Q: How does a small helical binder hold on to a site made mostly of loops, where greasy methionines lie among acidic and basic side chains? That is the problem posed by the putative CRISPR-associated protein Cas_VVA1548 from Methanomicrobiales.

The target is: MREMIYLVTRHNGAIEWLRAKGYDGMAEPHLERDQIAGGNLYIGVLPIPMVKEILDAGSRFFLLVLPDLASGQRGQEMTPEEMDRAGAHLLEVKRIEMVPVDS

The starting minibinder, of 75 residues, is: MTAAEIIKELRALVEELKEAEDWDEEKLKKIDSLKAKIKAAAKKFKDDKKAKKELYKLYQEVNQIRDNYDDYMAQ

Folding the sequences together gives this model.
Amino acid sequence: MREMIYLVTRHNGAIEWLRAKGYDGMAEPHLERDQIAGGNLYIGVLPIPMVKEILDAGSRFFLLVLPDLASGQRGQEMTPEEMDRAGAHLLEVKRIEMVPVDS
Amino acid sequence: MTAAEIIKELRALVEELKEAEDWDEEKLKKIDSLKAKIKAAAKKFKDDKKAKKELYKLYQEVNQIRDNYDDYMAQ
Repeated sequence: MREMIYLVTRHNGAIEWLRAKGYDGMAEPHLERDQIAGGNLYIGVLPIPMVKEILDAGSRFFLLVLPDLASGQRGQEMTPEEMDRAGAHLLEVKRIEMVPVDS
Repeated sequence: MTAAEIIKELRALVEELKEAEDWDEEKLKKIDSLKAKIKAAAKKFKDDKKAKKELYKLYQEVNQIRDNYDDYMAQ
């Protein structure tokens, strides 16, 4: 069975960029904790605790990295080509280990 | 029902939602309900490449309606 791919970003240019890279998935810009399920691939930017929940559920997570932008690109929606020029890339988060600080 | 029939039904609901002028809790409930229906259809027809493409497009359109709802309510 094929995994479901969820694109967890509100940025349309990021969605288009991901699809151009072959990650055709369902855009879920407002992913909630109770929507996380196993056997899926989530791609985007999420808080570390949510990423850990994804991994613990038996799913994979790809972090979308947007390197430092050139001056003058703040607040603009980037095209996929602009994202490539800015060095956009994906990193898979394989494992997150967290220990209580106050234990 | 076939994928084509379900997609036609979902498209009609999305278009009806776009035309609704109310920005209230009932609209939010309709948005959430429609997103759940589209997601369920995408899972059901995950091996149908053409159907998935249309369902993803419908889902993205509802996401935009949700963003517009949030913008309206934030002012």

A: It has to cover nonpolar surface while finding partners for polar groups, and this binder faces the site with its second and third helices. Every structure and binding outcome here is computed, and none is measured.

Q: Is K to L at binder position 46 a neutral change as far as binding goes?

A: No, it's predicted to be beneficial. K46, in a binder loop, only grazes the target's M1, R2 and M4. Leucine settles against R2 and M4, and the binder's neighbouring D47 gains a salt bridge to R2. A nonpolar side chain probably suits the methionine and the arginine's carbon stem, without bringing like charges together. This design becomes the baseline.

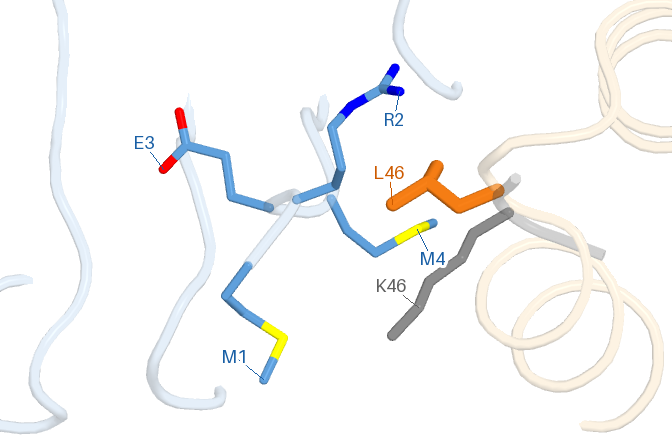
K to L at position 46, with the old side chain gray, the new one orange, and target residues M1, R2, E3 and M4 blue. Each close-up shows one of several predicted models, with close polar atoms joined by dashes; a bond that most other predictions lack is treated as absent in the text.

Q: Does K to E at position 39 favour binding or disfavour it?

A: It strongly disfavours it in the prediction. K39, on helix 2, lies against the target's Y6 and M26, whereas the glutamate design cannot be placed reliably on the target. Shortening the chain and reversing the charge could both matter.

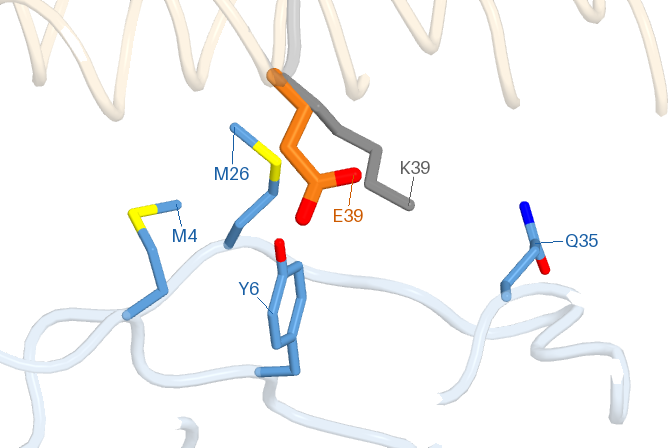
K to E at position 39, overlaid on the baseline pose, with target M4, Y6, M26 and Q35.

Q: What happens to binding when the binder carries K to R at position 43?

A: Predicted binding stays level. Both side chains reach from helix 2 to the target's M4. Arginine adds a hydrogen bond to the target's N40, but with no evident benefit, so the baseline keeps lysine.

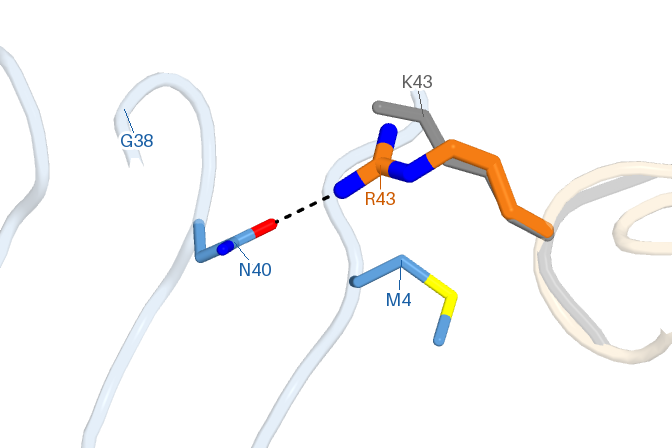
K to R at position 43, with target M4, G38 and N40.

Q: Is K to M at position 43 a neutral substitution?

A: No, it's expected to be detrimental. Methionine still rests against the target's M4, but the binder's K39 loses contact with the target's Y6. Since lysine and arginine fare alike, their positive charge may contribute something that a nonpolar chain lacks.

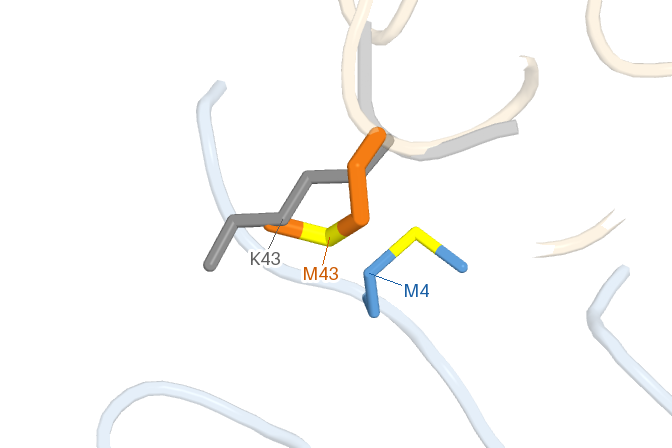
K to M at position 43, beside target M4.

Q: Does I to T at position 6 favour binding or disfavour it?

A: Neither, the prediction suggests. This position is on helix 1, and neither residue makes lasting contact with the target. The baseline keeps isoleucine.

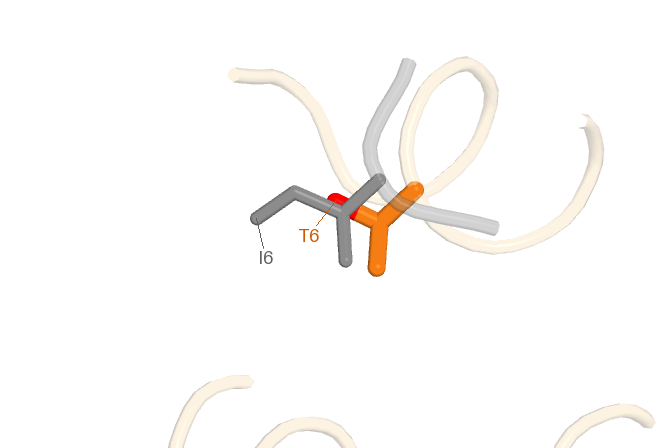
I to T at position 6, with no target residue close enough to draw.

Q: What happens with L to E at position 46?

A: Binding is predicted to deteriorate. Leucine's packing against the target's R2 and M4 gives way to glancing contact with M1 and R2, and the binder's K43 loses its hold on M4. An acid near an arginine might look attractive, but no salt bridge appears. With leucine ahead of both lysine and glutamate, this spot seems to prefer nonpolar surface to either charge.

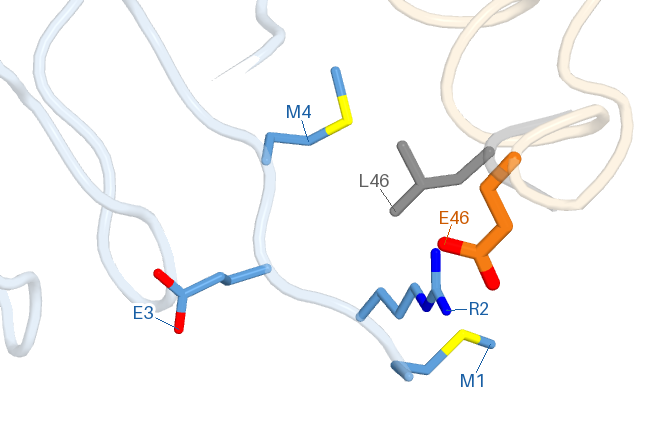
L to E at position 46, with target M1, R2, E3 and M4.

Q: Is K to T at position 43 neutral for binding?

A: No, it's computed to be detrimental. Lysine lies along the target's M4, while the short, branched threonine hardly reaches it. Taken with arginine and methionine, this suggests that the position needs both length and positive charge.

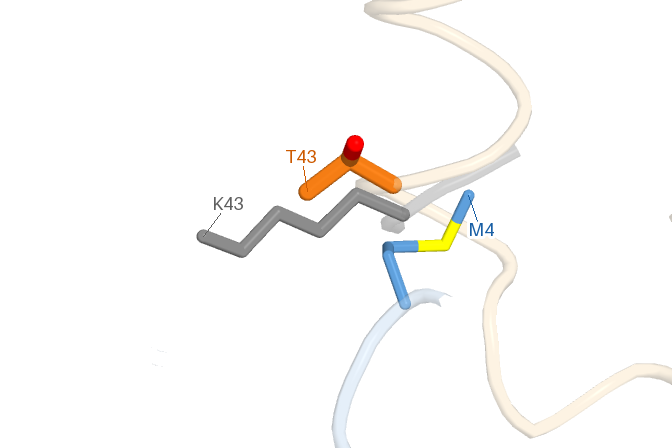
K to T at position 43, beside target M4.

Q: Does Q to V at position 60 favour binding or disfavour it?

A: Neither, as modelled. Q60, on helix 3, hydrogen bonds to the target's R19 in the starting design, but in the baseline it only brushes the target's N12 and A27. Valine just brushes A27. Elsewhere, the binder's A42 and N63 gain packing against the target's M26 and H30 respectively, while its D47 loses the salt bridge to R2. These shifts may offset one another, and glutamine stays.

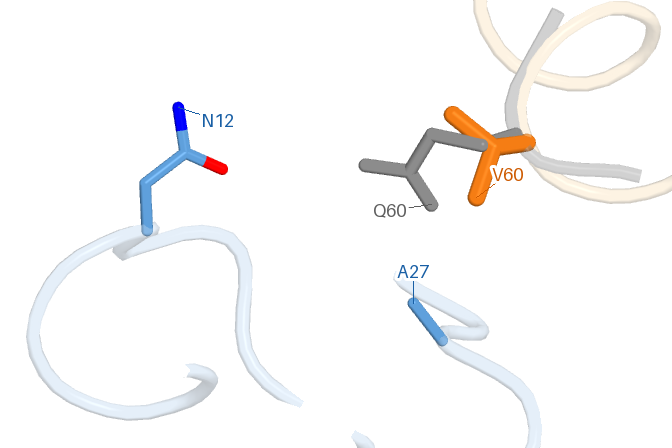
Q to V at position 60, with target N12 and A27.

Q: What happens when the binder carries D to Y at position 67?

A: Binding is expected to stay level. D67, on helix 3, hydrogen bonds to the target's H30. Tyrosine gives that up and leans on the target's R10 and P29 instead, apparently an even trade. The baseline keeps aspartate.

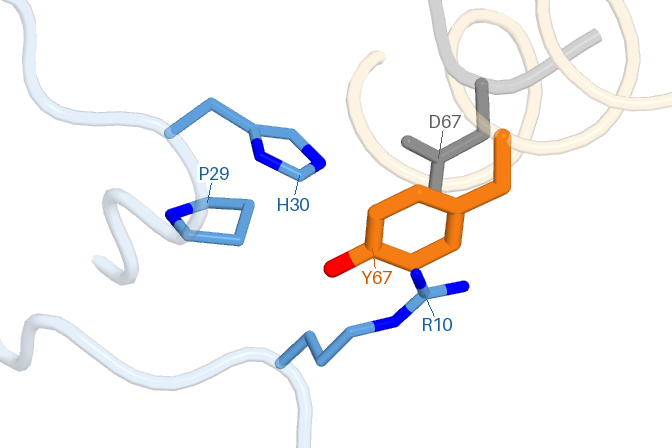
D to Y at position 67, with target R10, P29 and H30.

Q: Is Y to K at position 59 a neutral change?

A: No, it's predicted to be severely detrimental. Y59, on helix 3, covers the target's M26, A27 and E28 and hydrogen bonds to E28. With lysine, no dependable arrangement of the complex emerges, so there are no new contacts to interpret. A long, charged chain may be hard to accommodate beside M26, even with E28 nearby.

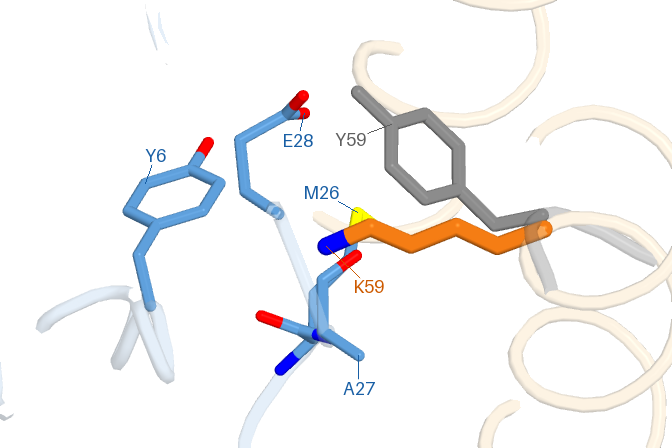
Y to K at position 59, overlaid on the baseline pose, with target Y6, M26, A27 and E28.

Q: Does K to L at position 39 favour binding or disfavour it?

A: It heavily disfavours it, according to the prediction. Lysine's partners, the target's Y6 and M26, might seem a natural match for leucine, yet this design has no trustworthy position on the target. As glutamate also fares badly, the likely requirement is lysine's combination of a long, flexible stem and a positive tip.

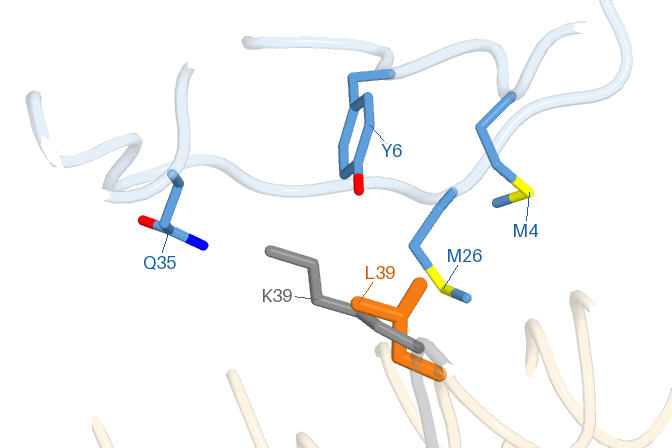
K to L at position 39, with target M4, Y6, M26 and Q35.

Q: What happens to binding with D to E at position 67?

A: It stays about level in the model. The longer acid keeps the hydrogen bond to the target's H30, and the binder's A42 gains contact with the target's M4 and M26, to no clear advantage. Position 67 seems tolerant, and aspartate remains.

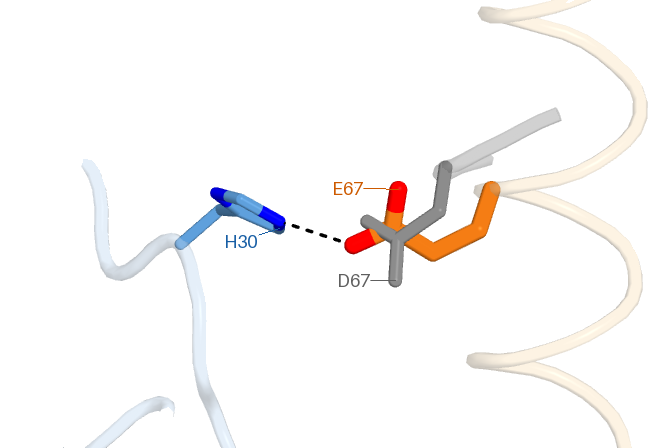
D to E at position 67, beside target H30.

Q: Is N to F at position 63 neutral as far as binding goes?

A: No, the predicted effect is detrimental. N63, on helix 3, hydrogen bonds to the backbone of the target's A27 and sits against P29. Phenylalanine contacts the target's P29 and H30 but cannot make that bond. The added packing probably fails to repay the loss of a polar partner for the loop backbone.

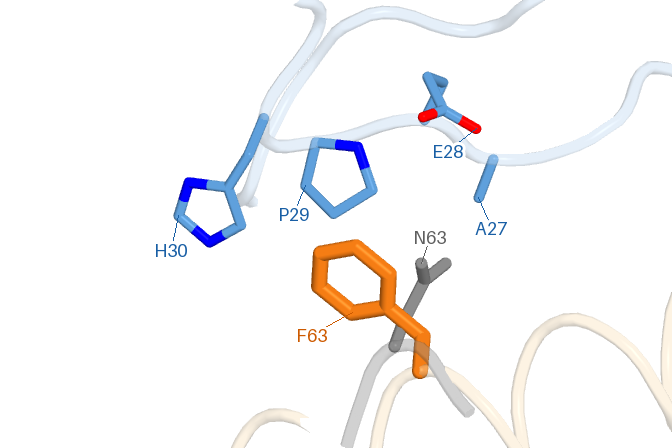
N to F at position 63, with target A27, E28, P29 and H30.

Q: Does Q to D at position 60 favour binding or disfavour it?

A: It favours predicted binding by a wide margin. Where glutamine only skims the target's N12 and A27, aspartate forms a salt bridge with the target's R19. Valine makes little difference here, so the gain probably comes from the charge pairing and not merely from removing glutamine. The baseline now carries L46 and D60.

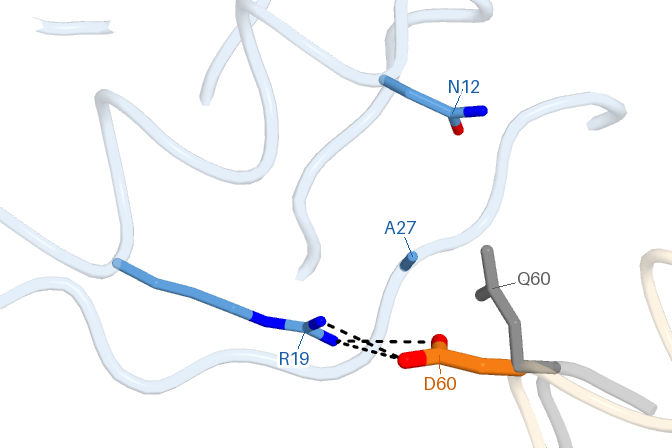
Q to D at position 60, with target N12, R19 and A27.

Q: What happens when that baseline carries Y to S at position 59?

A: Binding is predicted to improve. Serine keeps contact with the target's M26 but gives up tyrosine's packing and hydrogen bond with E28, while the binder's R66 comes to rest against the target's H30. A smaller residue may let helix 3 sit more comfortably along the target loop. S59 joins L46 and D60 in the baseline.

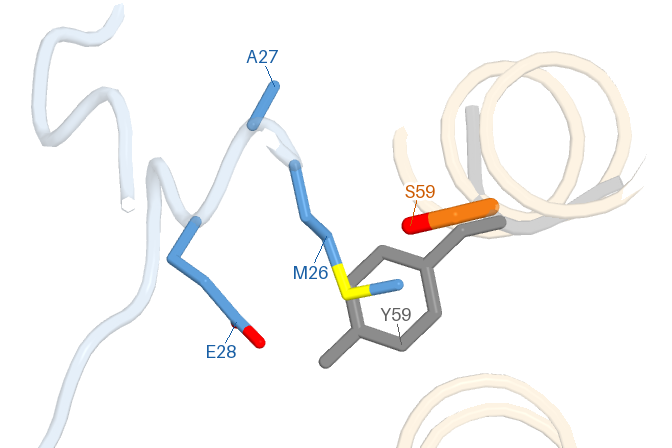
Y to S at position 59, with target M26, A27 and E28.

Q: Is S to F at position 59 a neutral substitution?

A: No, it's computed to be highly detrimental. Phenylalanine extends serine's contact with the target's M26 to A27 and E28. The binder's K39 also gains a salt bridge to E28, and its A42 meets M26. These added contacts don't explain the drop, though serine's advantage over both aromatic residues suggests that bulk is costly here.

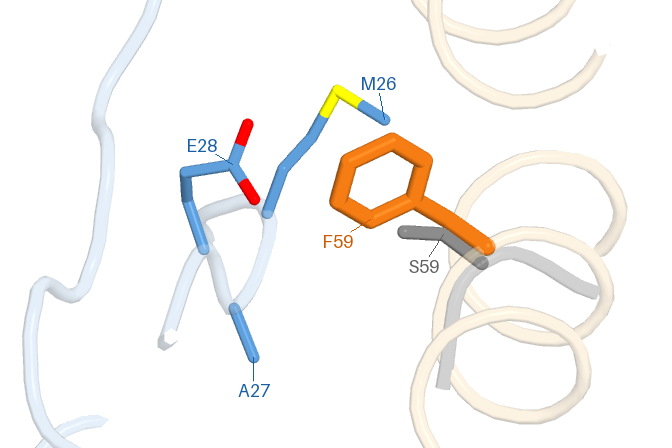
S to F at position 59, with target M26, A27 and E28.

Q: Does S to A at position 59 favour binding or disfavour it?

A: Neither, it seems from the prediction. Alanine touches the target's M26 as serine does. The binder's K39 gains a salt bridge to the target's E28, while its D47 loses the one to R2. Small size therefore appears to matter more than the hydroxyl. Serine stays.

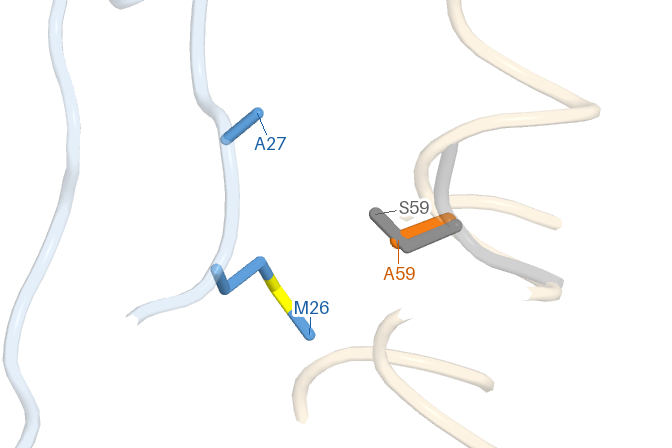
S to A at position 59, with target M26 and A27.

Q: What happens to binding with K to W at position 35?

A: It's expected to deteriorate. K35, on helix 2, forms a salt bridge with the target's E28 and a hydrogen bond to the backbone of A27. Tryptophan replaces these with packing against the target's M26 and E28. The binder's K39 picks up a salt bridge to E28, but that apparently doesn't make up for the lost polar contacts, and K35 is retained.

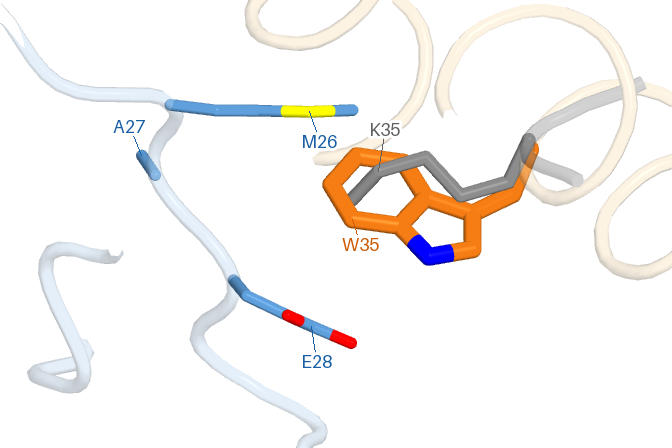
K to W at position 35, with target M26, A27 and E28.

Q: Which design is best overall?

A: The one combining K to L at position 46, Y to S at position 59 and Q to D at position 60. It is predicted to bind far better than the starting design, and its interface is modelled with confidence.

Its sequence is: MTAAEIIKELRALVEELKEAEDWDEEKLKKIDSLKAKIKAAAKKFLDDKKAKKELYKLSDEVNQIRDNYDDYMAQ

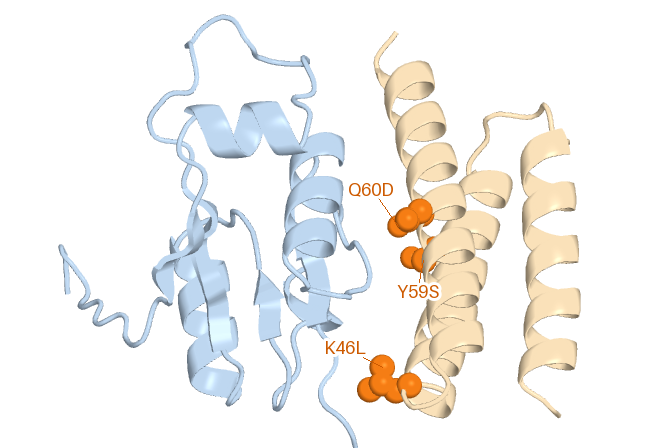
The whole final complex, with the target pale blue, the binder pale orange, and side chains that differ from the start as orange spheres.

Q: So what does this target want from a binder?

A: The predictions favour packing around its methionines, bordered by well-placed polar partners. On helix 2, that means lysine at 35 for the target's E28 and A27 backbone, lysine at 39 against Y6 and M26, and lysine or arginine at 43 against M4. In the binder's loop, they favour a nonpolar leucine at 46 against the target's R2 and M4.

On helix 3, they favour a small serine or alanine at 59 beside the target's M26, aspartate at 60 for R19, and asparagine at 63 for the A27 backbone. Position 67 accepts aspartate, glutamate or tyrosine. The modelled interface also pairs binder D47 with target R2, binder K52 with target D24, binder Y56 with target D24 through M26, and binder R66 with target H30, though no substitution tests those positions.

The predictions argue against glutamate or leucine at 39, methionine or threonine at 43, a charge at 46, a large residue at 59, and aromatic rings in place of the polar contacts at 35 and 63. At this site, touching more of the target does not by itself improve predicted binding.